The target is a WXG100 family type VII secretion target protein from Clostridia.

Target sequence: MSKILKVNFDAFEYTISKYQESIDLFEETLNKLNKSIDILKTSGWDSDASEEFFNTFDNKWKYNMELHIKILNHFKECIKSSQEDYKKLDELIQTTLKSLQL

Starting antibody Fv, numbered sequentially along each chain: VH: QVQLVQSGAEVKKPGSSVKVSCKASGGDFIKDELSWVRQAPGQGLEYLGYIIPVISSKNYNEKFKGRVTITADKSTSTAYMELSSLRSEDTAVYYCARDGIEDGSVVLGLDVWGQGTMVTVSS VL: DVVMTQSPLSLPVTLGQPASISCRSSQSLVNKLGNTYLNWFQQRPGQSPRRLIYKASNRDSGVPDRFSGSGSGTDFTLKISRVEAEDVGVYYCMQNLEKPYTFGQGTKLEIK

Co-folded model of the target and the binder:
Amino acid sequence: MSKILKVNFDAFEYTISKYQESIDLFEETLNKLNKSIDILKTSGWDSDASEEFFNTFDNKWKYNMELHIKILNHFKECIKSSQEDYKKLDELIQTTLKSLQL
Amino acid sequence: QVQLVQSGAEVKKPGSSVKVSCKASGGDFIKDELSWVRQAPGQGLEYLGYIIPVISSKNYNEKFKGRVTITADKSTSTAYMELSSLRSEDTAVYYCARDGIEDGSVVLGLDVWGQGTMVTVSS
Amino acid sequence: DVVMTQSPLSLPVTLGQPASISCRSSQSLVNKLGNTYLNWFQQRPGQSPRRLIYKASNRDSGVPDRFSGSGSGTDFTLKISRVEAEDVGVYYCMQNLEKPYTFGQGTKLEIK
Repeated sequence: MSKILKVNFDAFEYTISKYQESIDLFEETLNKLNKSIDILKTSGWDSDASEEFFNTFDNKWKYNMELHIKILNHFKECIKSSQEDYKKLDELIQTTLKSLQL
Repeated sequence: QVQLVQSGAEVKKPGSSVKVSCKASGGDFIKDELSWVRQAPGQGLEYLGYIIPVISSKNYNEKFKGRVTITADKSTSTAYMELSSLRSEDTAVYYCARDGIEDGSVVLGLDVWGQGTMVTVSS
Repeated sequence: DVVMTQSPLSLPVTLGQPASISCRSSQSLVNKLGNTYLNWFQQRPGQSPRRLIYKASNRDSGVPDRFSGSGSGTDFTLKISRVEAEDVGVYYCMQNLEKPYTFGQGTKLEIK
């Protein structure tokens, strides 16, 4: 963390951590629902209604959830890339200030 | 079953660019995350970056920023990797690989690989 | 970047005997759900890599049960209970906890 840049590196770390917590929660939720739906698929419920329900779950809800999780993970990586750029800038400023202490 | 088929080998001169294609079939290209990995002769594996085709958004390994461009064409289910300002140390086999979703897990690793594209950079 | 360190780098093994490959990461690869973001790949001569193990211990479909992965945190092991001739190649560990994905140096398995 650089006191001179006024970039709040702790805020970057906090935000990255919260994105990761959200991803973990969505993965856990998805896993629990998948297991629950798998149990229902083997229950003997076999009708036009059950076929439509499973199709909607698998091809719409599950598909969209998986995609959102990937996008959240991508946003986390973008925030990490930005943090790295600021760290490199901070190192340059510290090196420049040292050279001026002559 | 998902297959990734890459374009053929290329011989390039230093300072030029190369563009490698990776055509996906048998899966959901739009939802997939496609990564590029290279392997210099007799060496290990090095990650270049990835793209998520549905949002046309990508990120690169910092080592290659400024030289690598990853794109996707959703209508042909094809990803592309372009490496510019080629040097002799860029001689490698370039792989595309899929990072699919299975059993509710978002990040399974690189579960399907293309056959590789040899890129040779020589004068 | 997460540094992945494999040992040994060269592993000559007698046919039918067990083999063990170690991989160490510079940081924990475990998320809050207890999932471990460690993969093992096999690259046979002249071929692209093939994933053998994901999440440290889960075998991919079609991978013989003589392959097993174990470990957690920062220390991981790939074991082959009885090496067969078709197991010749280079084995890589890879972390996929964060980008860029990073690989160990590789372990070349040979039949002596």

All structures and binding outcomes described here are computer predictions, not measurements.

In round 1, heavy-chain Asp28→Phe in CDR-H1 had a neutral influence on predicted binding. The aspartate had only grazed target Tyr63, and the phenylalanine found no lasting partner, so having an aromatic neighbor was evidently not enough to produce ring packing. The starting antibody remained the working design.

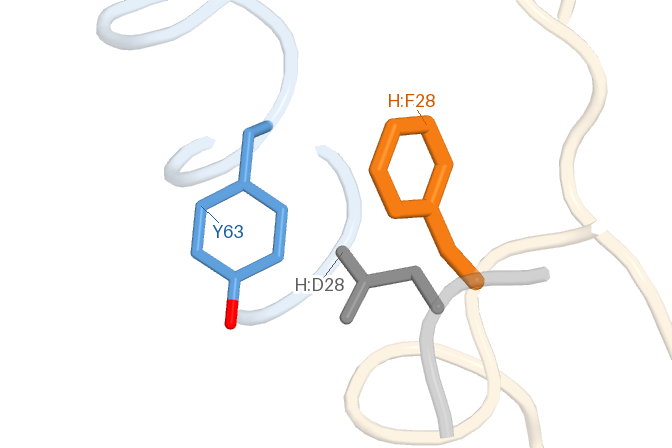
Heavy-chain Asp28→Phe beside target Tyr63, with the old side chain in gray, the new one in orange and the target residue in blue. In every panel, a dashed line is a polar contact in that particular model; some don't hold up in repeat predictions, and the text doesn't count them.

In round 2, light-chain Leu97→Gly in CDR-L3 probably made no difference to modelled binding. Leucine and glycine both lay at the fringe of target Lys76, which suggests that the side chain had been contributing little. The substitution was not kept.

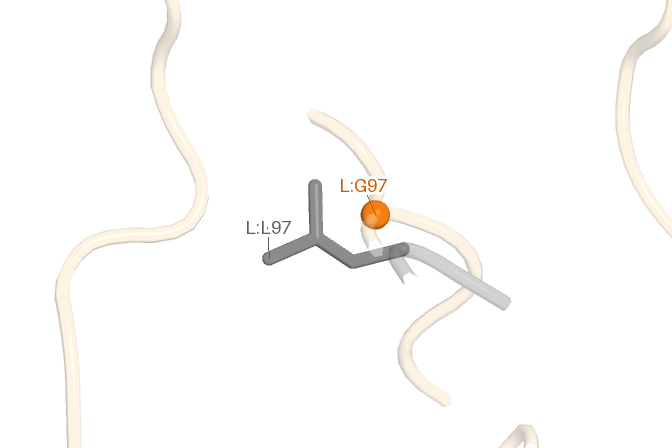
Light-chain Leu97→Gly, with no target residue near enough to be drawn.

In round 3, predicted binding strength for the heavy-chain Ser57→Gly variant was far higher than for the working design. This CDR-H2 serine had hydrogen-bonded to target His74 and rested against it. Glycine scarcely reached the histidine, but heavy-chain Ile55 now packed against it. Removing the side chain may have let the loop settle into a fit worth more than the lost hydrogen bond. The variant became the working design.

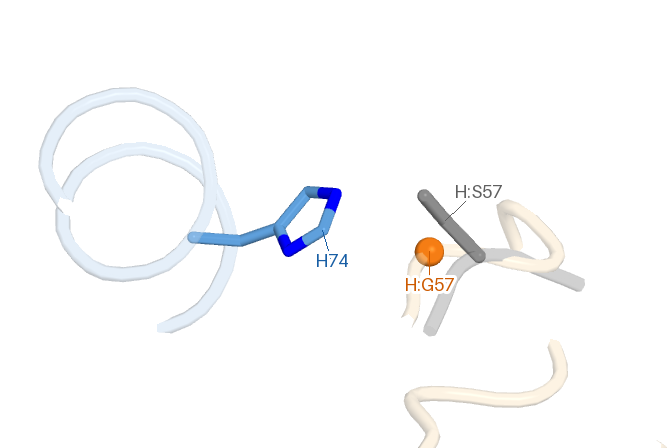
Heavy-chain Ser57→Gly beside target His74.

In round 4, with heavy-chain Ile52→Leu/Val106→Ser/Val107→Arg, the antibody's predicted hold on the target tightened. In CDR-H2, position 52 moved its packing from target His74 to Lys70 and Ile71. In CDR-H3, position 106 traded packing against target Glu66 and Ile69 for a hydrogen bond to Glu27. Position 107, previously without a stable partner, formed salt bridges with target Asp24 and Glu27, and heavy-chain Asp99 gained one with target Lys70. Arginine is a natural match for that acidic patch, but the gain could not be assigned to any single substitution. All three were carried forward.

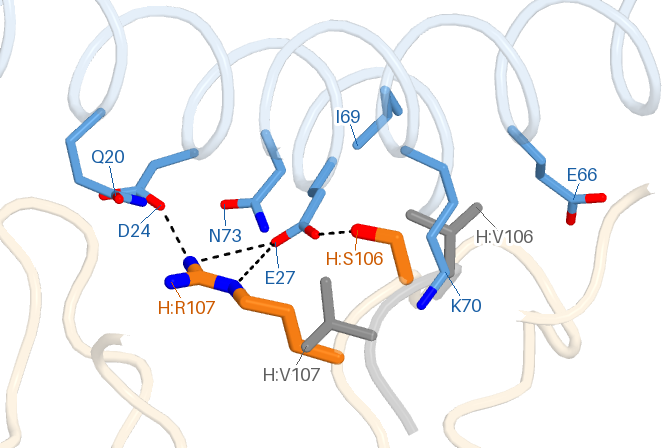
Heavy-chain Val106→Ser/Val107→Arg among target residues including Asp24, Glu27, Glu66 and Ile69.

In round 5, heavy-chain Ser106→Tyr was predicted neither to favor nor to disfavor binding. In place of serine's hydrogen bond to target Glu27, tyrosine made one to Gln20 and lay across Ile23, Glu27, Ile69 and Asn73. Heavy-chain Ser105 took over the bond to Glu27, while heavy-chain Asp99 lost its salt bridge to target Lys70. The gains and losses may have cancelled, and the working design kept serine.

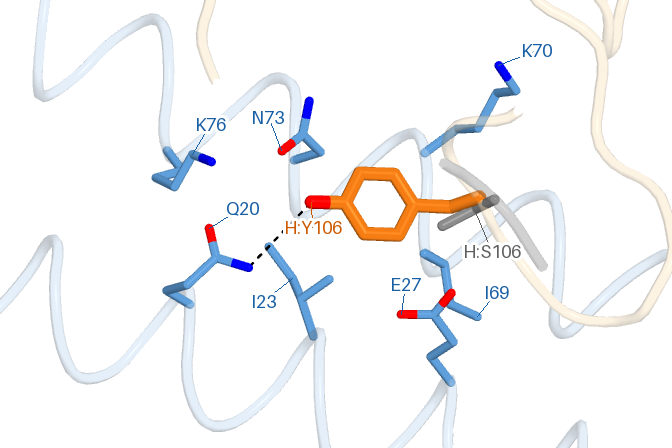
Heavy-chain Ser106→Tyr among target residues including Gln20, Ile23, Glu27, Ile69 and Asn73.

In round 6, heavy-chain Arg107→Tyr probably left computed binding as it was. The salt bridges to target Asp24 and Glu27 gave way to packing against Lys70 and Asn73, and the bridge from heavy-chain Asp99 to target Lys70 again disappeared. Aromatic packing could apparently stand in for charge pairing here, but it offered no advantage, so arginine stayed.

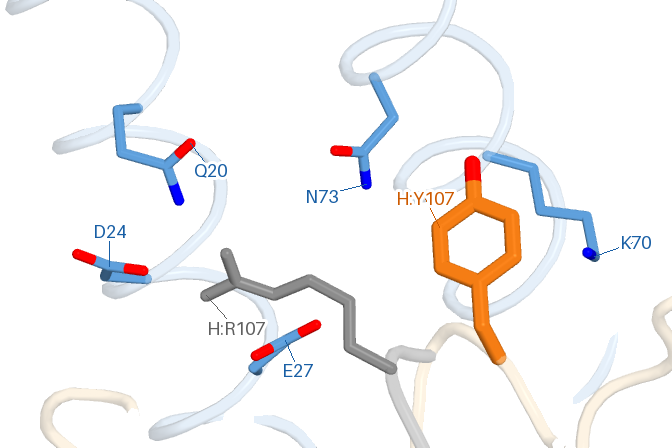
Heavy-chain Arg107→Tyr with target Gln20, Asp24, Glu27, Lys70 and Asn73.

In round 7, modelled binding strength for the heavy-chain Asn59→Tyr variant seemed level with the working design. The CDR-H2 asparagine had packed against target Glu77 and hydrogen-bonded to its backbone, whereas tyrosine only brushed Glu77 and Ser81. Heavy-chain Lys31 gained packing against target Glu66, while heavy-chain Glu62 and Lys65 lost contacts with target Glu84 and Ser81, respectively. The contacts did not explain why these losses cost so little. Asparagine was retained.

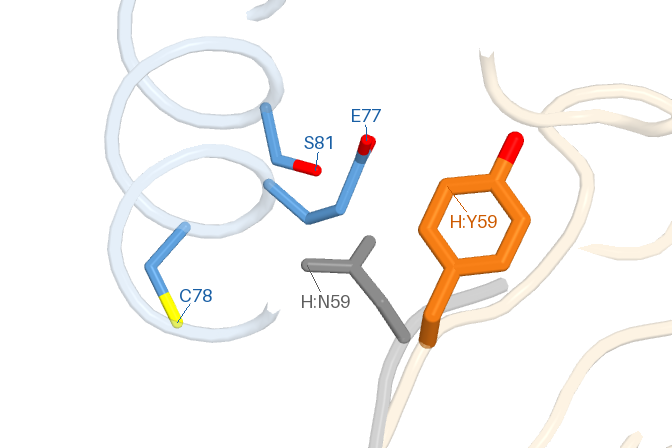
Heavy-chain Asn59→Tyr near target Glu77, Cys78 and Ser81.

In round 8, with light-chain Asn31→Ser/Lys32→Ser in CDR-L1, the expected grip on the target was essentially unchanged. Asparagine had hydrogen-bonded to target Asp24 and lysine had formed a salt bridge with Glu21, each also packing against its partner. The shorter serines merely skimmed Asp24. Polar contacts often do little more than repay the cost of shedding water, which may have been the case here. Neither substitution was adopted.

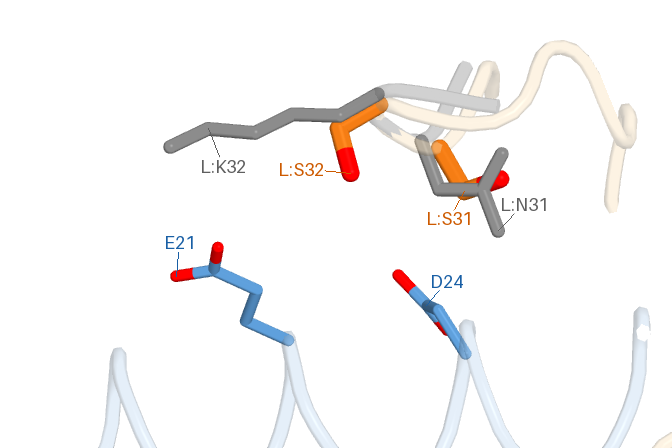
Light-chain Asn31→Ser/Lys32→Ser near target Glu21 and Asp24.

In round 9, heavy-chain Ser106→Asn/light-chain Leu33→Tyr favored binding in the prediction. Heavy-chain position 106 went from hydrogen bonding with target Glu27 to packing against it. In CDR-L1, tyrosine kept leucine's contacts with target Asp24 and Glu28 and also reached Leu25, while light-chain Asn35 gained a hydrogen bond to target Glu28. The broader ring plausibly covered this helix better, although neither substitution was tested alone. Both entered the working design.

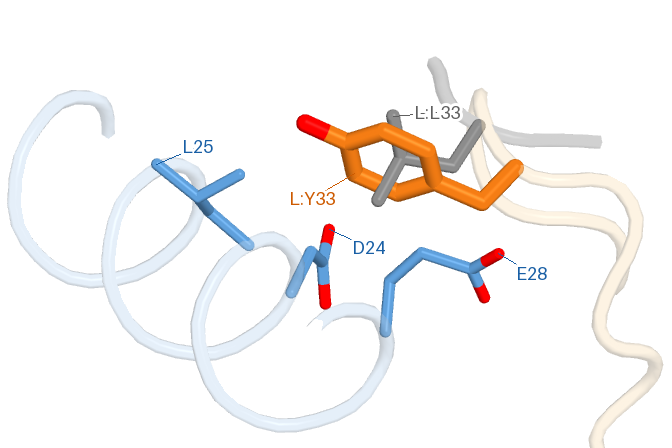
Light-chain Leu33→Tyr with target Asp24, Leu25 and Glu28.

In round 10, heavy-chain Glu33→Asp in CDR-H1 probably had no effect on predicted binding. Glutamate had made only glancing contact with target Lys70, and the shorter aspartate formed a salt bridge with it. As in round 8, a charge pair seemed to be worth less than its appearance suggested. The working design kept glutamate.

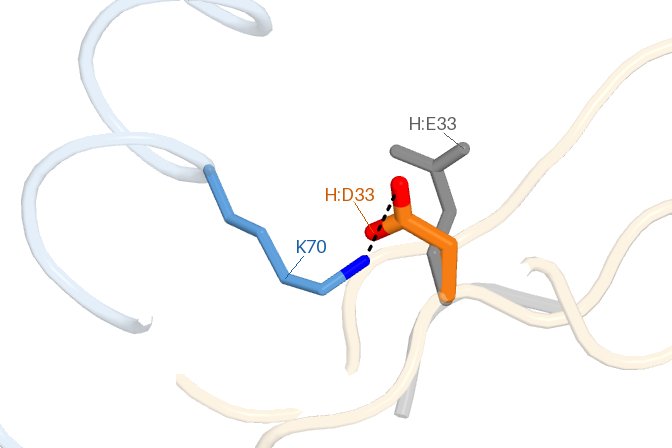
Heavy-chain Glu33→Asp beside target Lys70.

In round 11, computed binding strength for the heavy-chain Gly57→Gln/heavy-chain Asn106→Lys/light-chain Tyr33→His variant was far lower than for the working design. Beforehand, the glycine had sat at the edge of target His74, the asparagine against Glu27, and the tyrosine over Asp24, Leu25 and Glu28. The variant could not be placed reliably on the target, so there were no new contacts from which to explain the drop or divide the blame. All three substitutions were discarded.

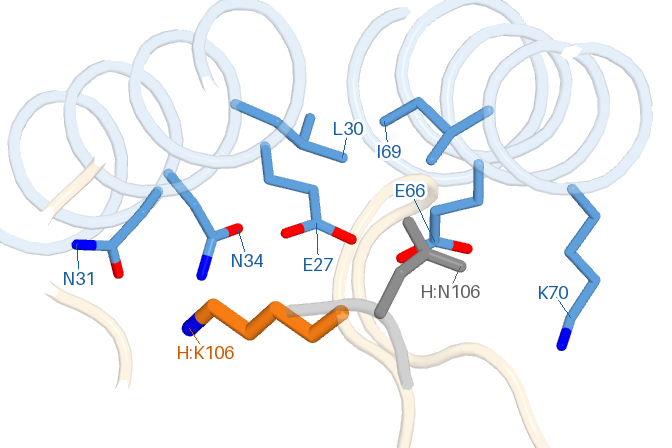
Heavy-chain Asn106→Lys, laid onto the earlier design's pose, among target residues including Glu27, Leu30, Glu66 and Ile69.

In round 12, with heavy-chain Lys58→His in CDR-H2, the modelled hold on the target stayed about the same. Both residues made only marginal contact with target His74, consistent with a peripheral role. Heavy-chain Asn106 lost its packing against target Glu27 at no evident cost. Lysine remained in place.

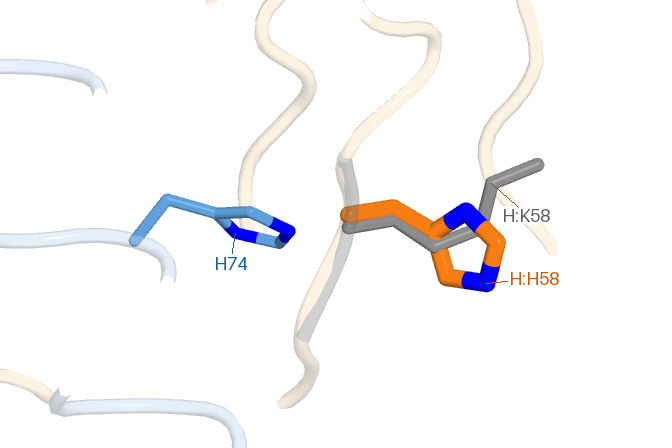
Heavy-chain Lys58→His near target His74.

In round 13, heavy-chain Leu52→Asn was predicted to disfavor binding strongly. Leucine had nestled against target Lys70 and Ile71, whereas asparagine only grazed Lys70 and His74. The isoleucine and the hydrocarbon stem of the lysine offer a nonpolar surface, which a small polar amide was probably ill suited to cover. The substitution was rejected.

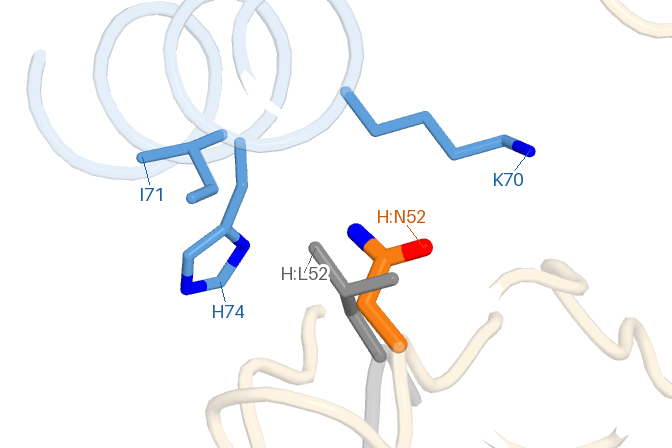
Heavy-chain Leu52→Asn with target Lys70, Ile71 and His74.

In round 14, heavy-chain Gly57→Gln on its own probably impaired modelled binding. Glutamine packed against target His74, which glycine had hardly touched, and heavy-chain Asn106 shifted from target Glu27 to Glu66. Serine and glutamine had now both contacted the histidine more closely than glycine and both fared worse, suggesting that the loop needed free space or glycine's backbone flexibility. This substitution may account for part of the larger drop in round 11. Glycine was kept.

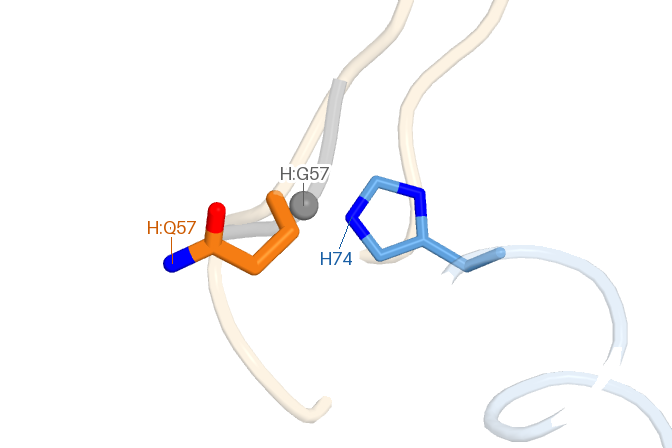
Heavy-chain Gly57→Gln beside target His74.

In round 15, predicted binding strength for the heavy-chain Asn106→Val variant seemed higher than for the working design. Valine, the starting residue at this position, kept asparagine's packing against target Glu27 and added Glu66 and Ile69. Heavy-chain Val54 also reached target Ile71, and heavy-chain Asp103 hydrogen-bonded to target Asn34 while approaching the like-charged Asp38. Tyrosine had reached Ile69 in round 5 without benefit, so valine's compact nonpolar shape may have mattered more than that contact alone. The substitution was carried forward.

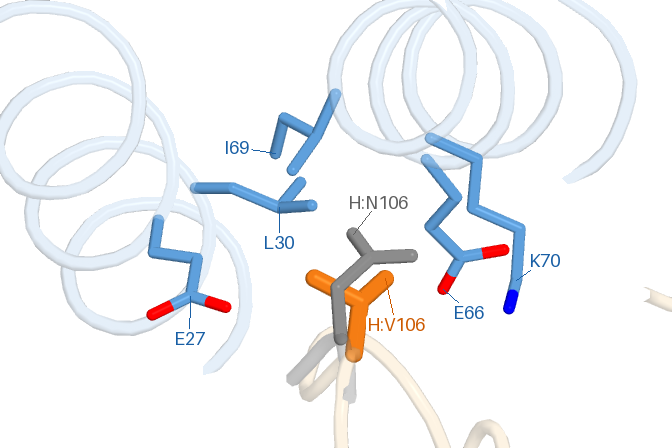
Heavy-chain Asn106→Val with target Glu27, Leu30, Glu66, Ile69 and Lys70.

In round 16, with heavy-chain Leu52→His, the computed hold on the target loosened sharply. Histidine still lay against target Lys70 but no longer against Ile71. Heavy-chain Asp28, Val54 and Asn59 also lost their packing against target Tyr63, Ile71 and Glu77, respectively. As with asparagine, a more polar replacement gave up Ile71, pointing to a need for an aliphatic side chain here. Leucine stayed.

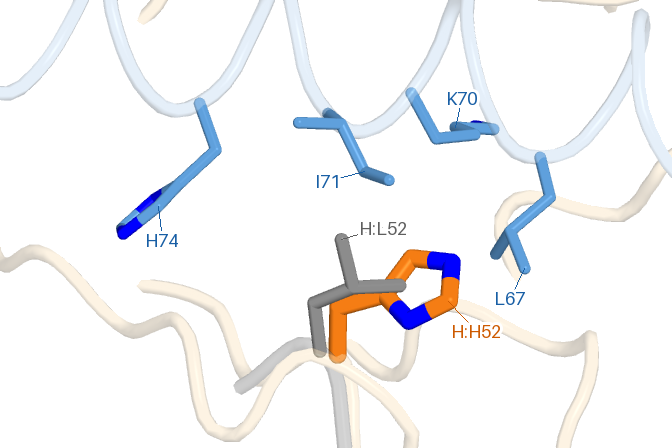
Heavy-chain Leu52→His with target Leu67, Lys70, Ile71 and His74.

The best design overall was the one from round 15, which had a confidently modelled interface and was predicted to bind far better than the start. It differed from the start by heavy-chain Ile52→Leu/Ser57→Gly/Val107→Arg and light-chain Leu33→Tyr.

Final sequence: VH: QVQLVQSGAEVKKPGSSVKVSCKASGGDFIKDELSWVRQAPGQGLEYLGYILPVISGKNYNEKFKGRVTITADKSTSTAYMELSSLRSEDTAVYYCARDGIEDGSVRLGLDVWGQGTMVTVSS VL: DVVMTQSPLSLPVTLGQPASISCRSSQSLVNKYGNTYLNWFQQRPGQSPRRLIYKASNRDSGVPDRFSGSGSGTDFTLKISRVEAEDVGVYYCMQNLEKPYTFGQGTKLEIK

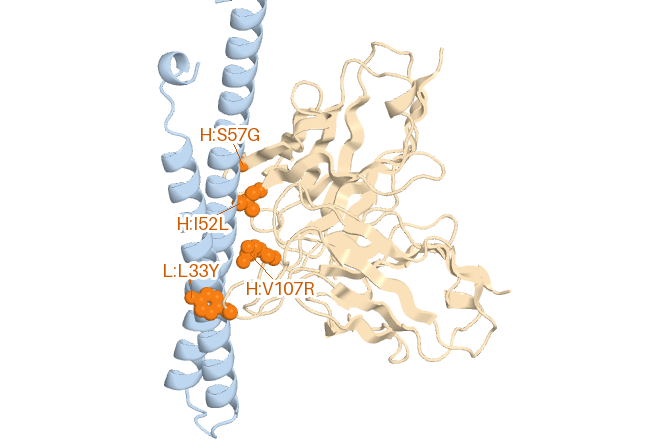
The whole final complex, with the target in pale blue, the antibody in pale orange and the side chains that differ from the start as orange spheres.

Against this target, the predictions favored a close, largely nonpolar fit between CDR-H2 and the helical surface bearing target Leu67, Lys70, Ile71 and His74. Heavy-chain Tyr50, Leu52, Val54 and Ile55 supplied it, and the clearest preferences were an aliphatic residue at 52 and glycine at 57. In CDR-H3, they favored compact valine at heavy-chain 106, against target Glu27, Glu66 and Ile69. The target's acidic patch of Asp24, Glu27 and Glu28 was met by heavy-chain Arg107 and light-chain Tyr33 and Tyr37, although the first two arrived only in combined substitutions and tyrosine served about as well at 107.

The predictions argued against asparagine or histidine at heavy-chain 52, serine or glutamine at heavy-chain 57, and the combination tried in round 11. Substitutions at heavy-chain 28, 33, 58 and 59 and light-chain 31, 32 and 97 mattered little, even when they made or broke a salt bridge. Overall, the predictions favored preserving the nonpolar fit around target Ile71 and His74 over adding polar contacts around it.